# Editing a nanobody against the macrophage colony-stimulating factor 1 receptor

The binder covered a mostly β-strand surface on an Ig-like C2-type domain of the human macrophage colony-stimulating factor 1 receptor, where hydrophobic side chains lay among arginines and polar groups. All structures and binding changes here were computed, and none was checked by measurement.

Target: AYLNLSSEQNLIQEVTVGEGLNLKVMVEAYPGLQGFNWTYLGPFSDHQPEPKLANATTKDTYRHTFTLSLPRLKPSEAGRYSFLARNPGGWRALTFELTLR

Starting nanobody: DVQLVESGGGLVHPGGSLRLSCAASGRTSGLLFMGWFRQAPGKDREFVAAIIVAAGNAYYADSVQGRFTISRDNDKNSVYLQMNSLKPEDTAVYYCAAISRALVRFVAGDFDYWGRGTQVTVSS

The predicted pose of the binder on its target:
Amino acid sequence: AYLNLSSEQNLIQEVTVGEGLNLKVMVEAYPGLQGFNWTYLGPFSDHQPEPKLANATTKDTYRHTFTLSLPRLKPSEAGRYSFLARNPGGWRALTFELTLR
Amino acid sequence: DVQLVESGGGLVHPGGSLRLSCAASGRTSGLLFMGWFRQAPGKDREFVAAIIVAAGNAYYADSVQGRFTISRDNDKNSVYLQMNSLKPEDTAVYYCAAISRALVRFVAGDFDYWGRGTQVTVSS
């Protein structure tokens, strides 16, 4: 089994309140994914991303791009976000940190 | 740095339950994940369960899904593993582990902090 997570974005980013932002994780998985999610880790609120703000696009059977949209960043949405995914090879996580400019 | 101390291991009959505890101390504010691994004689350490320290979301190996529950206590910097419906194949040394790095696989090689382990034996 094979599962790789990566991003072309810096994992630590300075961000501006009111601007739009997408967090993107590229996933290579064989066999295909059994589960995945985005989780907000804080510290500025205890909310979790709404499912409608998360989407996936499939490049082929083994490659997917997962995007979490933050279309108008609020101060409470700064902080850390983890994308987690699994297949028969186990769980993997990739964590972003958004610091306010 | 971070120190992890496990407790709660022991001998139990098949079908029984145990609860493991792991207390963390030191520079714990940067930890992203805490979790449990286990090692049976002659085998590699294998992932059992992990929890996101800040958010409380839990993740399990397939072999324990539905039988084990990982939880946390924010006030005590502790995590717990409730192990129900124990089977002889659950016999192992259980290790608490933790990590603060952004990219992590839930495998032993990626975790930076480890306890000394606590023995769990499931036998008639």

Residues were numbered sequentially along each chain, without an antibody scheme. Each round edited the template, the best nanobody so far, and was compared with it.

## Round 1: Phe106Tyr

Phe106Tyr was predicted to bind worse. In CDR3, Phe106 had rested against the target's Leu84 and Trp91, pairing its backbone with Trp91. The variant could not be placed reliably, perhaps because the added hydroxyl suited this hydrophobic patch poorly.

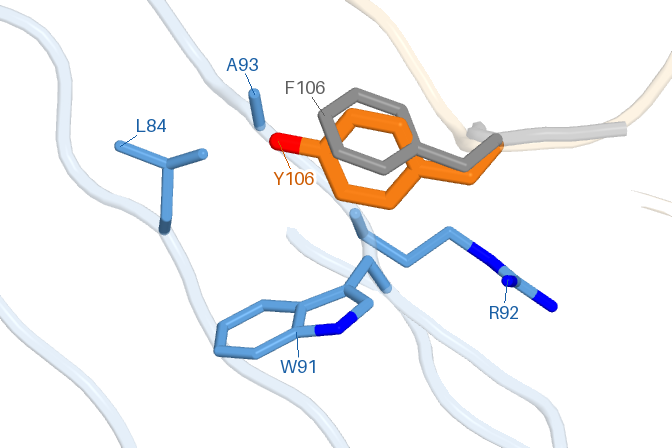
Phe106Tyr (old side chain gray, new orange) overlaid on the template's pose, with target Leu84 and Trp91 in blue. Throughout, dashed lines are the polar contacts of just the one model drawn; the description keeps to bonds found in a majority of the models.

## Round 2: Val104Leu

Val104Leu came out behind in the prediction. Val104, also in CDR3, had held the target's Ala93 through backbone hydrogen bonding. Leucine left the binding mode uncertain, possibly because a longer side chain crowded the paired backbones.

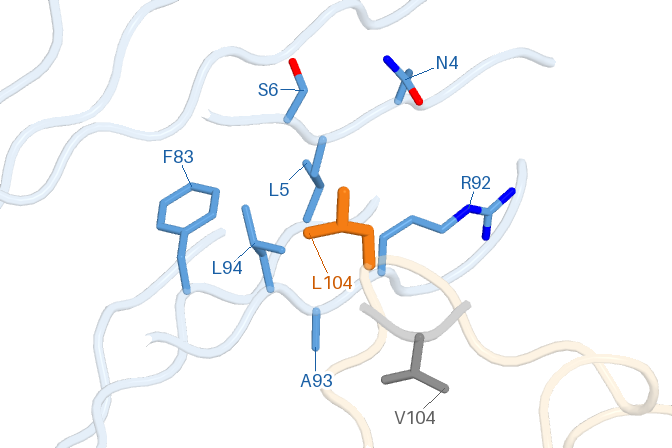
Val104Leu overlaid on the template's pose, near target Arg92, Ala93 and Leu94.

## Round 3: Arg105Glu and Val107Ile

Together, Arg105Glu and Val107Ile were computed to be unfavorable. In CDR3, Arg105 had lain against the target's Arg92 despite their like charges, while Val107 had no lasting contact. Glutamate offered a complementary charge, yet no dependable complex emerged, and neither edit could be singled out.

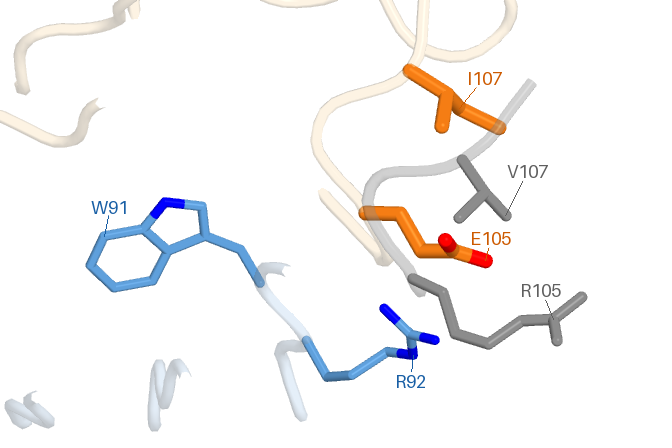
Arg105Glu and Val107Ile with target Trp91 and Arg92.

## Round 4: Val104Ser and Phe106Gly

The combination of Val104Ser and Phe106Gly was predicted to impair binding. The original residues had paired with the backbone of the target's Ala93 and Trp91; the variant's placement was unclear. Glycine removed the ring covering target Leu84 and Trp91 and may have loosened the loop, although serine could have contributed.

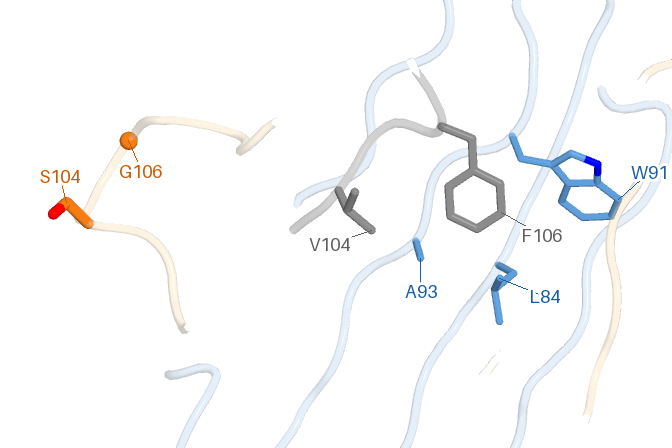
Val104Ser and Phe106Gly overlaid on the template's pose, with target Leu84, Trp91 and Ala93.

## Round 5: Leu32Tyr

With Leu32Tyr, the nanobody was predicted to bind worse. This CDR1 leucine had nestled against the target's Arg80 and Thr95. Tyrosine yielded no trustworthy arrangement, suggesting that a large, rigid ring fitted less easily there.

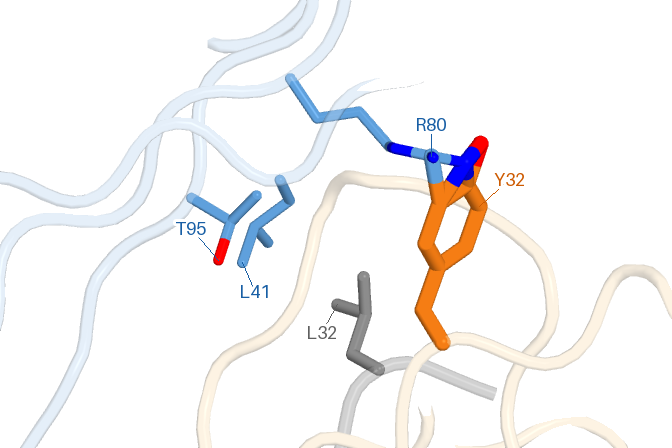
Leu32Tyr with target Leu41, Arg80 and Thr95.

## Round 6: Ala54Ser and Val104Ala

Ala54Ser and Val104Ala together were predicted to improve binding, and both entered the template. In CDR2, Ser54 kept alanine's contact with the target's Leu41 and added a hydrogen bond to its backbone. Ala104 preserved the pairing with target Ala93 using a smaller side chain. Either the new bond or reduced crowding could have helped.

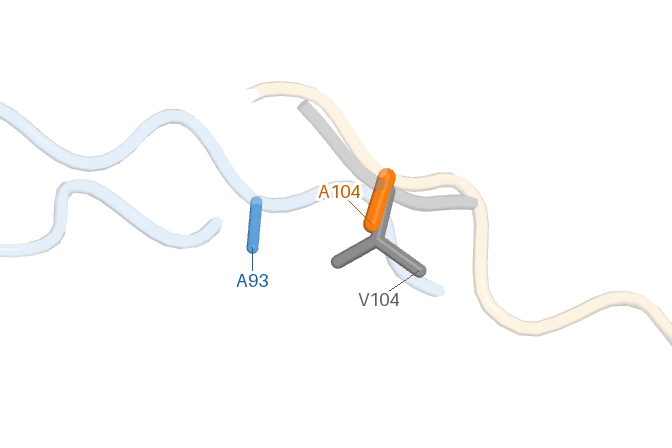
Val104Ala beside target Ala93.

## Round 7: Ser54Ile and Leu103Tyr

Ser54Ile with Leu103Tyr fell far behind in the prediction. Ser54 had bonded to the target's Leu41, and Leu103 in CDR3 had touched target Leu94. The variant had no well-defined position. It lacked the serine hydroxyl and was bulkier at both sites, so several causes were plausible.

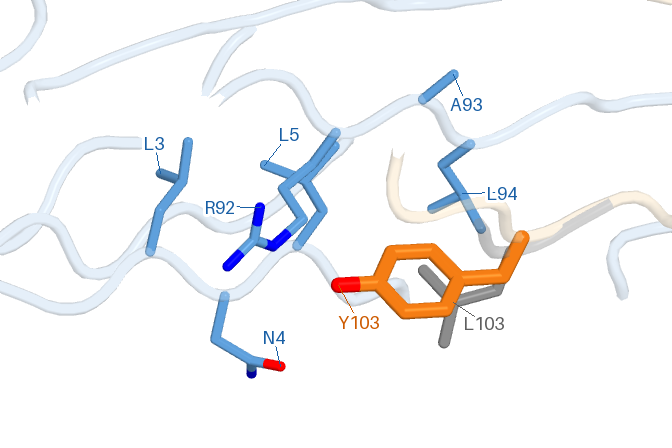
Leu103Tyr with target Leu5, Arg92, Ala93 and Leu94.

## Round 8: Phe33Ser

Phe33Ser was computed to be strongly unfavorable. The CDR1 phenylalanine had covered the target's Leu84 and Ala93. With serine the complex was poorly determined, probably because a small polar group could not replace that hydrophobic cover.

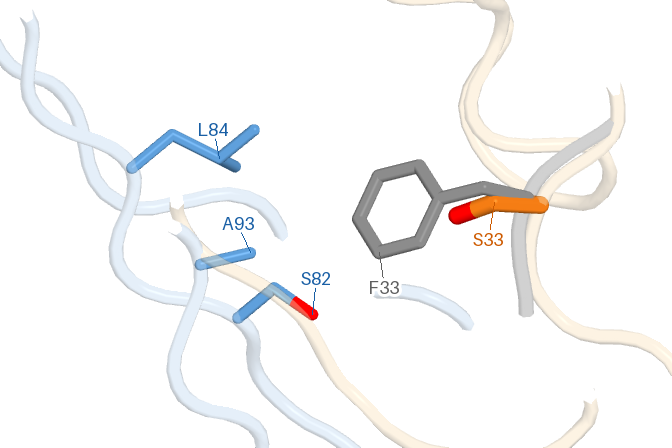
Phe33Ser overlaid on the template's pose, with target Ser82, Leu84 and Ala93.

## Round 9: Phe33Trp and Tyr59Met

The variant carrying Phe33Trp and Tyr59Met was predicted to bind much worse. Phe33 and CDR2's Tyr59 had shared the target's Leu84, with Tyr59 also meeting target Trp91. No convincing fit remained. Tryptophan may have been too large, or methionine a poor substitute for a flat ring.

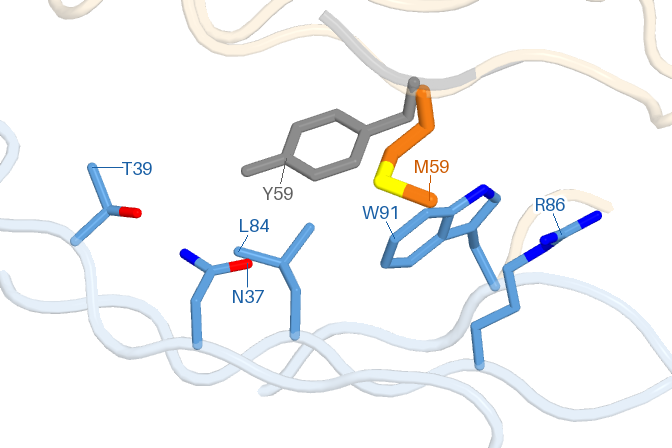
Tyr59Met overlaid on the template's pose, with target Asn37, Leu84 and Trp91.

## Round 10: Phe33Asp

Phe33Asp was predicted to impair binding severely. Aspartate put a charge where the ring had met the target's Leu84 and Ala93, and the nanobody could not be positioned with confidence. As with serine, lost hydrophobic contact was a likely cause, here perhaps compounded by the cost of burying a carboxylate.

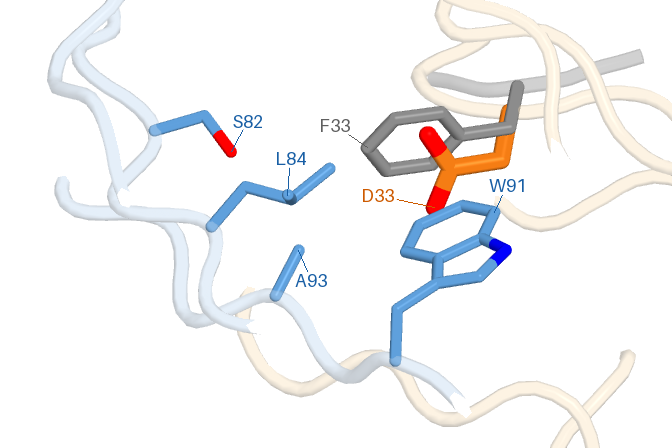
Phe33Asp with target Ser82, Leu84, Trp91 and Ala93.

## Round 11: Ala104Leu

In the prediction, Ala104Leu came out far behind. Alanine had supported backbone pairing with the target's Ala93, whereas leucine again left the placement unresolved. Having now trailed both valine and alanine, leucine seemed too large for this position.

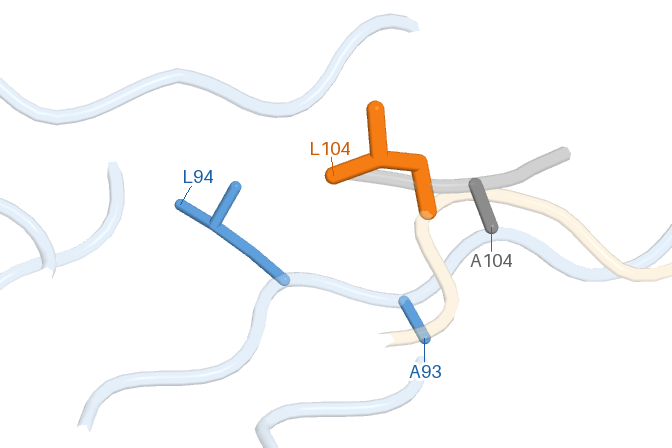
Ala104Leu with target Ala93 and Leu94.

## Round 12: Ala102His and Arg105Asp

Ala102His and Arg105Asp were jointly computed to be highly unfavorable. In CDR3, His102 kept alanine's contact and backbone pairing with the target's Thr95 and reached target Ile12. Asp105 replaced the like-charge encounter at target Arg92 with a salt bridge. Elsewhere, the nanobody's framework Tyr60 lost its backbone hydrogen bond to target Trp91. That loss may have mattered, but the contacts did not explain so large a decline.

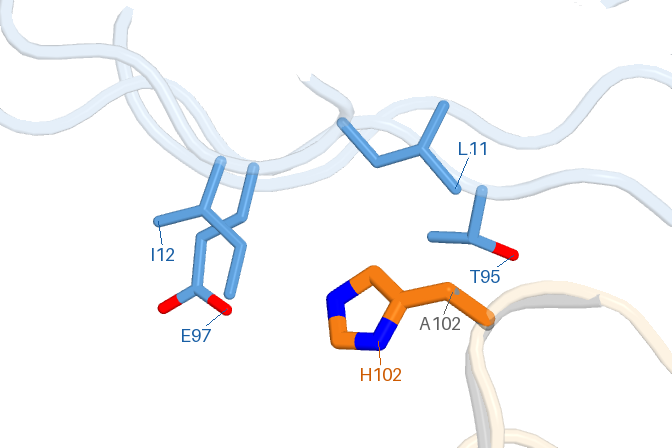
Ala102His with target Leu11, Ile12, Thr95 and Glu97.

## Round 13: Phe106Trp

Phe106Trp was predicted to bind far worse. Phenylalanine had fitted against the target's Leu84 and Trp91, but the larger indole gave no credible complex. Together with the tyrosine result, this suggested little tolerance for extra bulk or polarity.

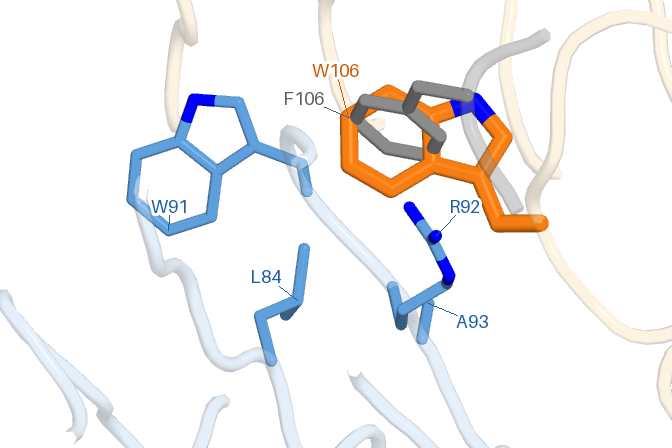
Phe106Trp overlaid on the template's pose, with target Leu84, Trp91, Arg92 and Ala93.

## Round 14: Asn57Ser

Asn57Ser left predicted binding about the same, and the template kept asparagine. Both side chains at this CDR2 position only grazed the target's Thr39, so exchanging one small polar residue for another apparently mattered little.

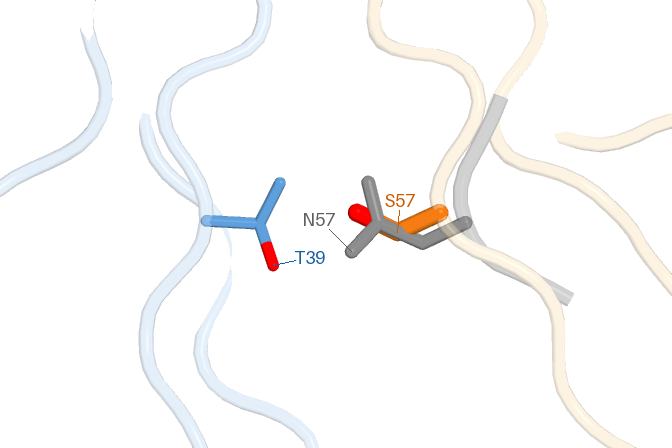
Asn57Ser near target Thr39.

## Round 15: Phe33Ile and Ala104Phe

Combining Phe33Ile with Ala104Phe was predicted to impair binding greatly. Both original residues had met the target's Ala93, and the variant's orientation was uncertain. Isoleucine may have covered target Leu84 less well, while phenylalanine may have crowded the backbone pairing; their effects could not be separated.

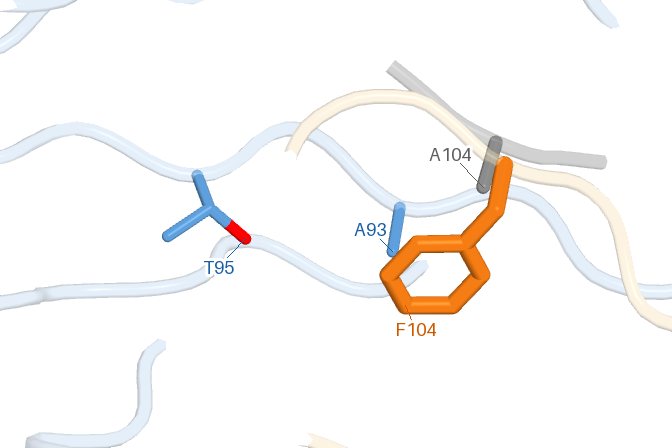
Ala104Phe with target Ala93 and Thr95.

## Round 16: Ala102Arg

Ala102Arg was computed to be favorable and joined the template. Arginine retained alanine's contact and backbone pairing with the target's Thr95, extended along target Leu11 and Ile12, and formed a salt bridge with target Glu97. Its long aliphatic stem and charged tip plausibly matched this hydrophobic patch with an acidic neighbor.

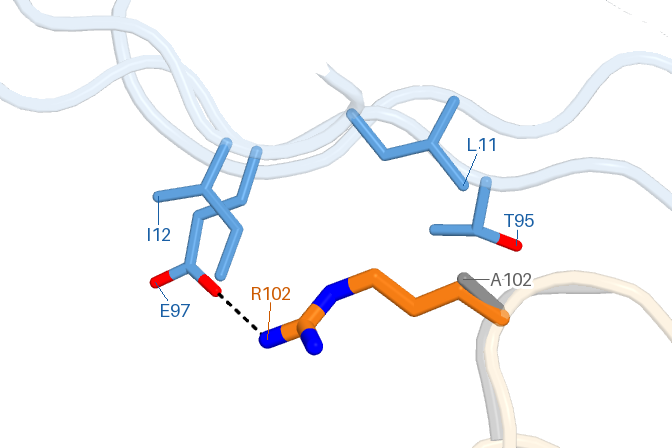
Ala102Arg with target Leu11, Ile12, Thr95 and Glu97.

## Round 17: Asn57Lys

Asn57Lys came out ahead in the prediction and was carried forward. Asparagine had skimmed the target's Thr39, and the longer lysine brushed target Asn37 as well. Such faint contacts did not clearly account for the gain.

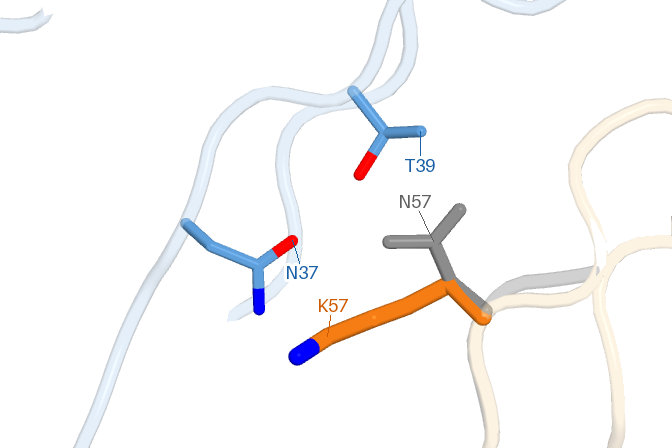
Asn57Lys near target Asn37 and Thr39.

## The final design

The best design carried Ala54Ser, Asn57Lys, Ala102Arg and Val104Ala. It was predicted to bind far better than the starting nanobody, with moderate confidence in the modelled interface.

Final nanobody: DVQLVESGGGLVHPGGSLRLSCAASGRTSGLLFMGWFRQAPGKDREFVAAIIVSAGKAYYADSVQGRFTISRDNDKNSVYLQMNSLKPEDTAVYYCAAISRRLARFVAGDFDYWGRGTQVTVSS

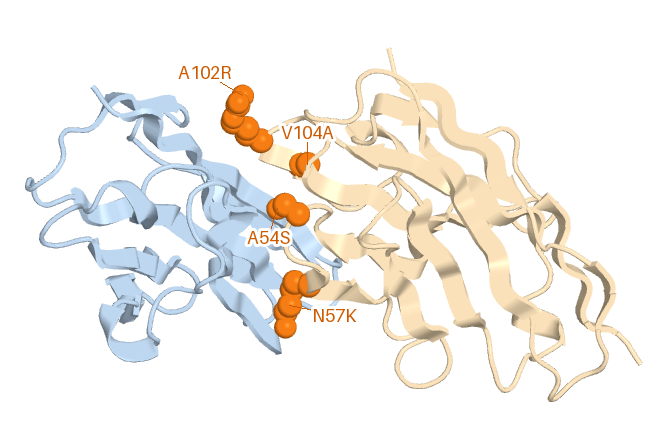
The final complex, with the target pale blue, the nanobody pale orange and side chains differing from the start as orange spheres.

## What this target wanted from a binder

The predictions favored a CDR3 that ran alongside the target's strand, with nanobody residues 102, 104 and 106 pairing their backbones with target Thr95, Ala93 and Trp91. Position 102 suited a long, positive side chain able to reach target Glu97. Position 104 suited a compact one, with alanine the final choice.

Around the target's Leu84, the predictions favored keeping the nanobody's Phe33, Phe106 and Tyr59, although Tyr59 was never changed alone. Nanobody Leu32 covered target Arg80 and Thr95, and Leu103 met target Leu5 and Leu94. In CDR2, Ile52 lay against target Thr39 and Leu41, Ser54 bonded to the target backbone, and lysine was preferred at 57 for unclear reasons. Framework Tyr60 and Asp62, never edited, held target Trp91 and Arg86 respectively.

The predictions argued against small polar residues at nanobody position 33, tyrosine at 32, leucine at 104, and tyrosine or tryptophan at 106. Both variants with an acidic residue at 105 were also predicted to bind worse, though each carried a second edit, so an inviting salt bridge to the target's Arg92 was no assurance of a better design.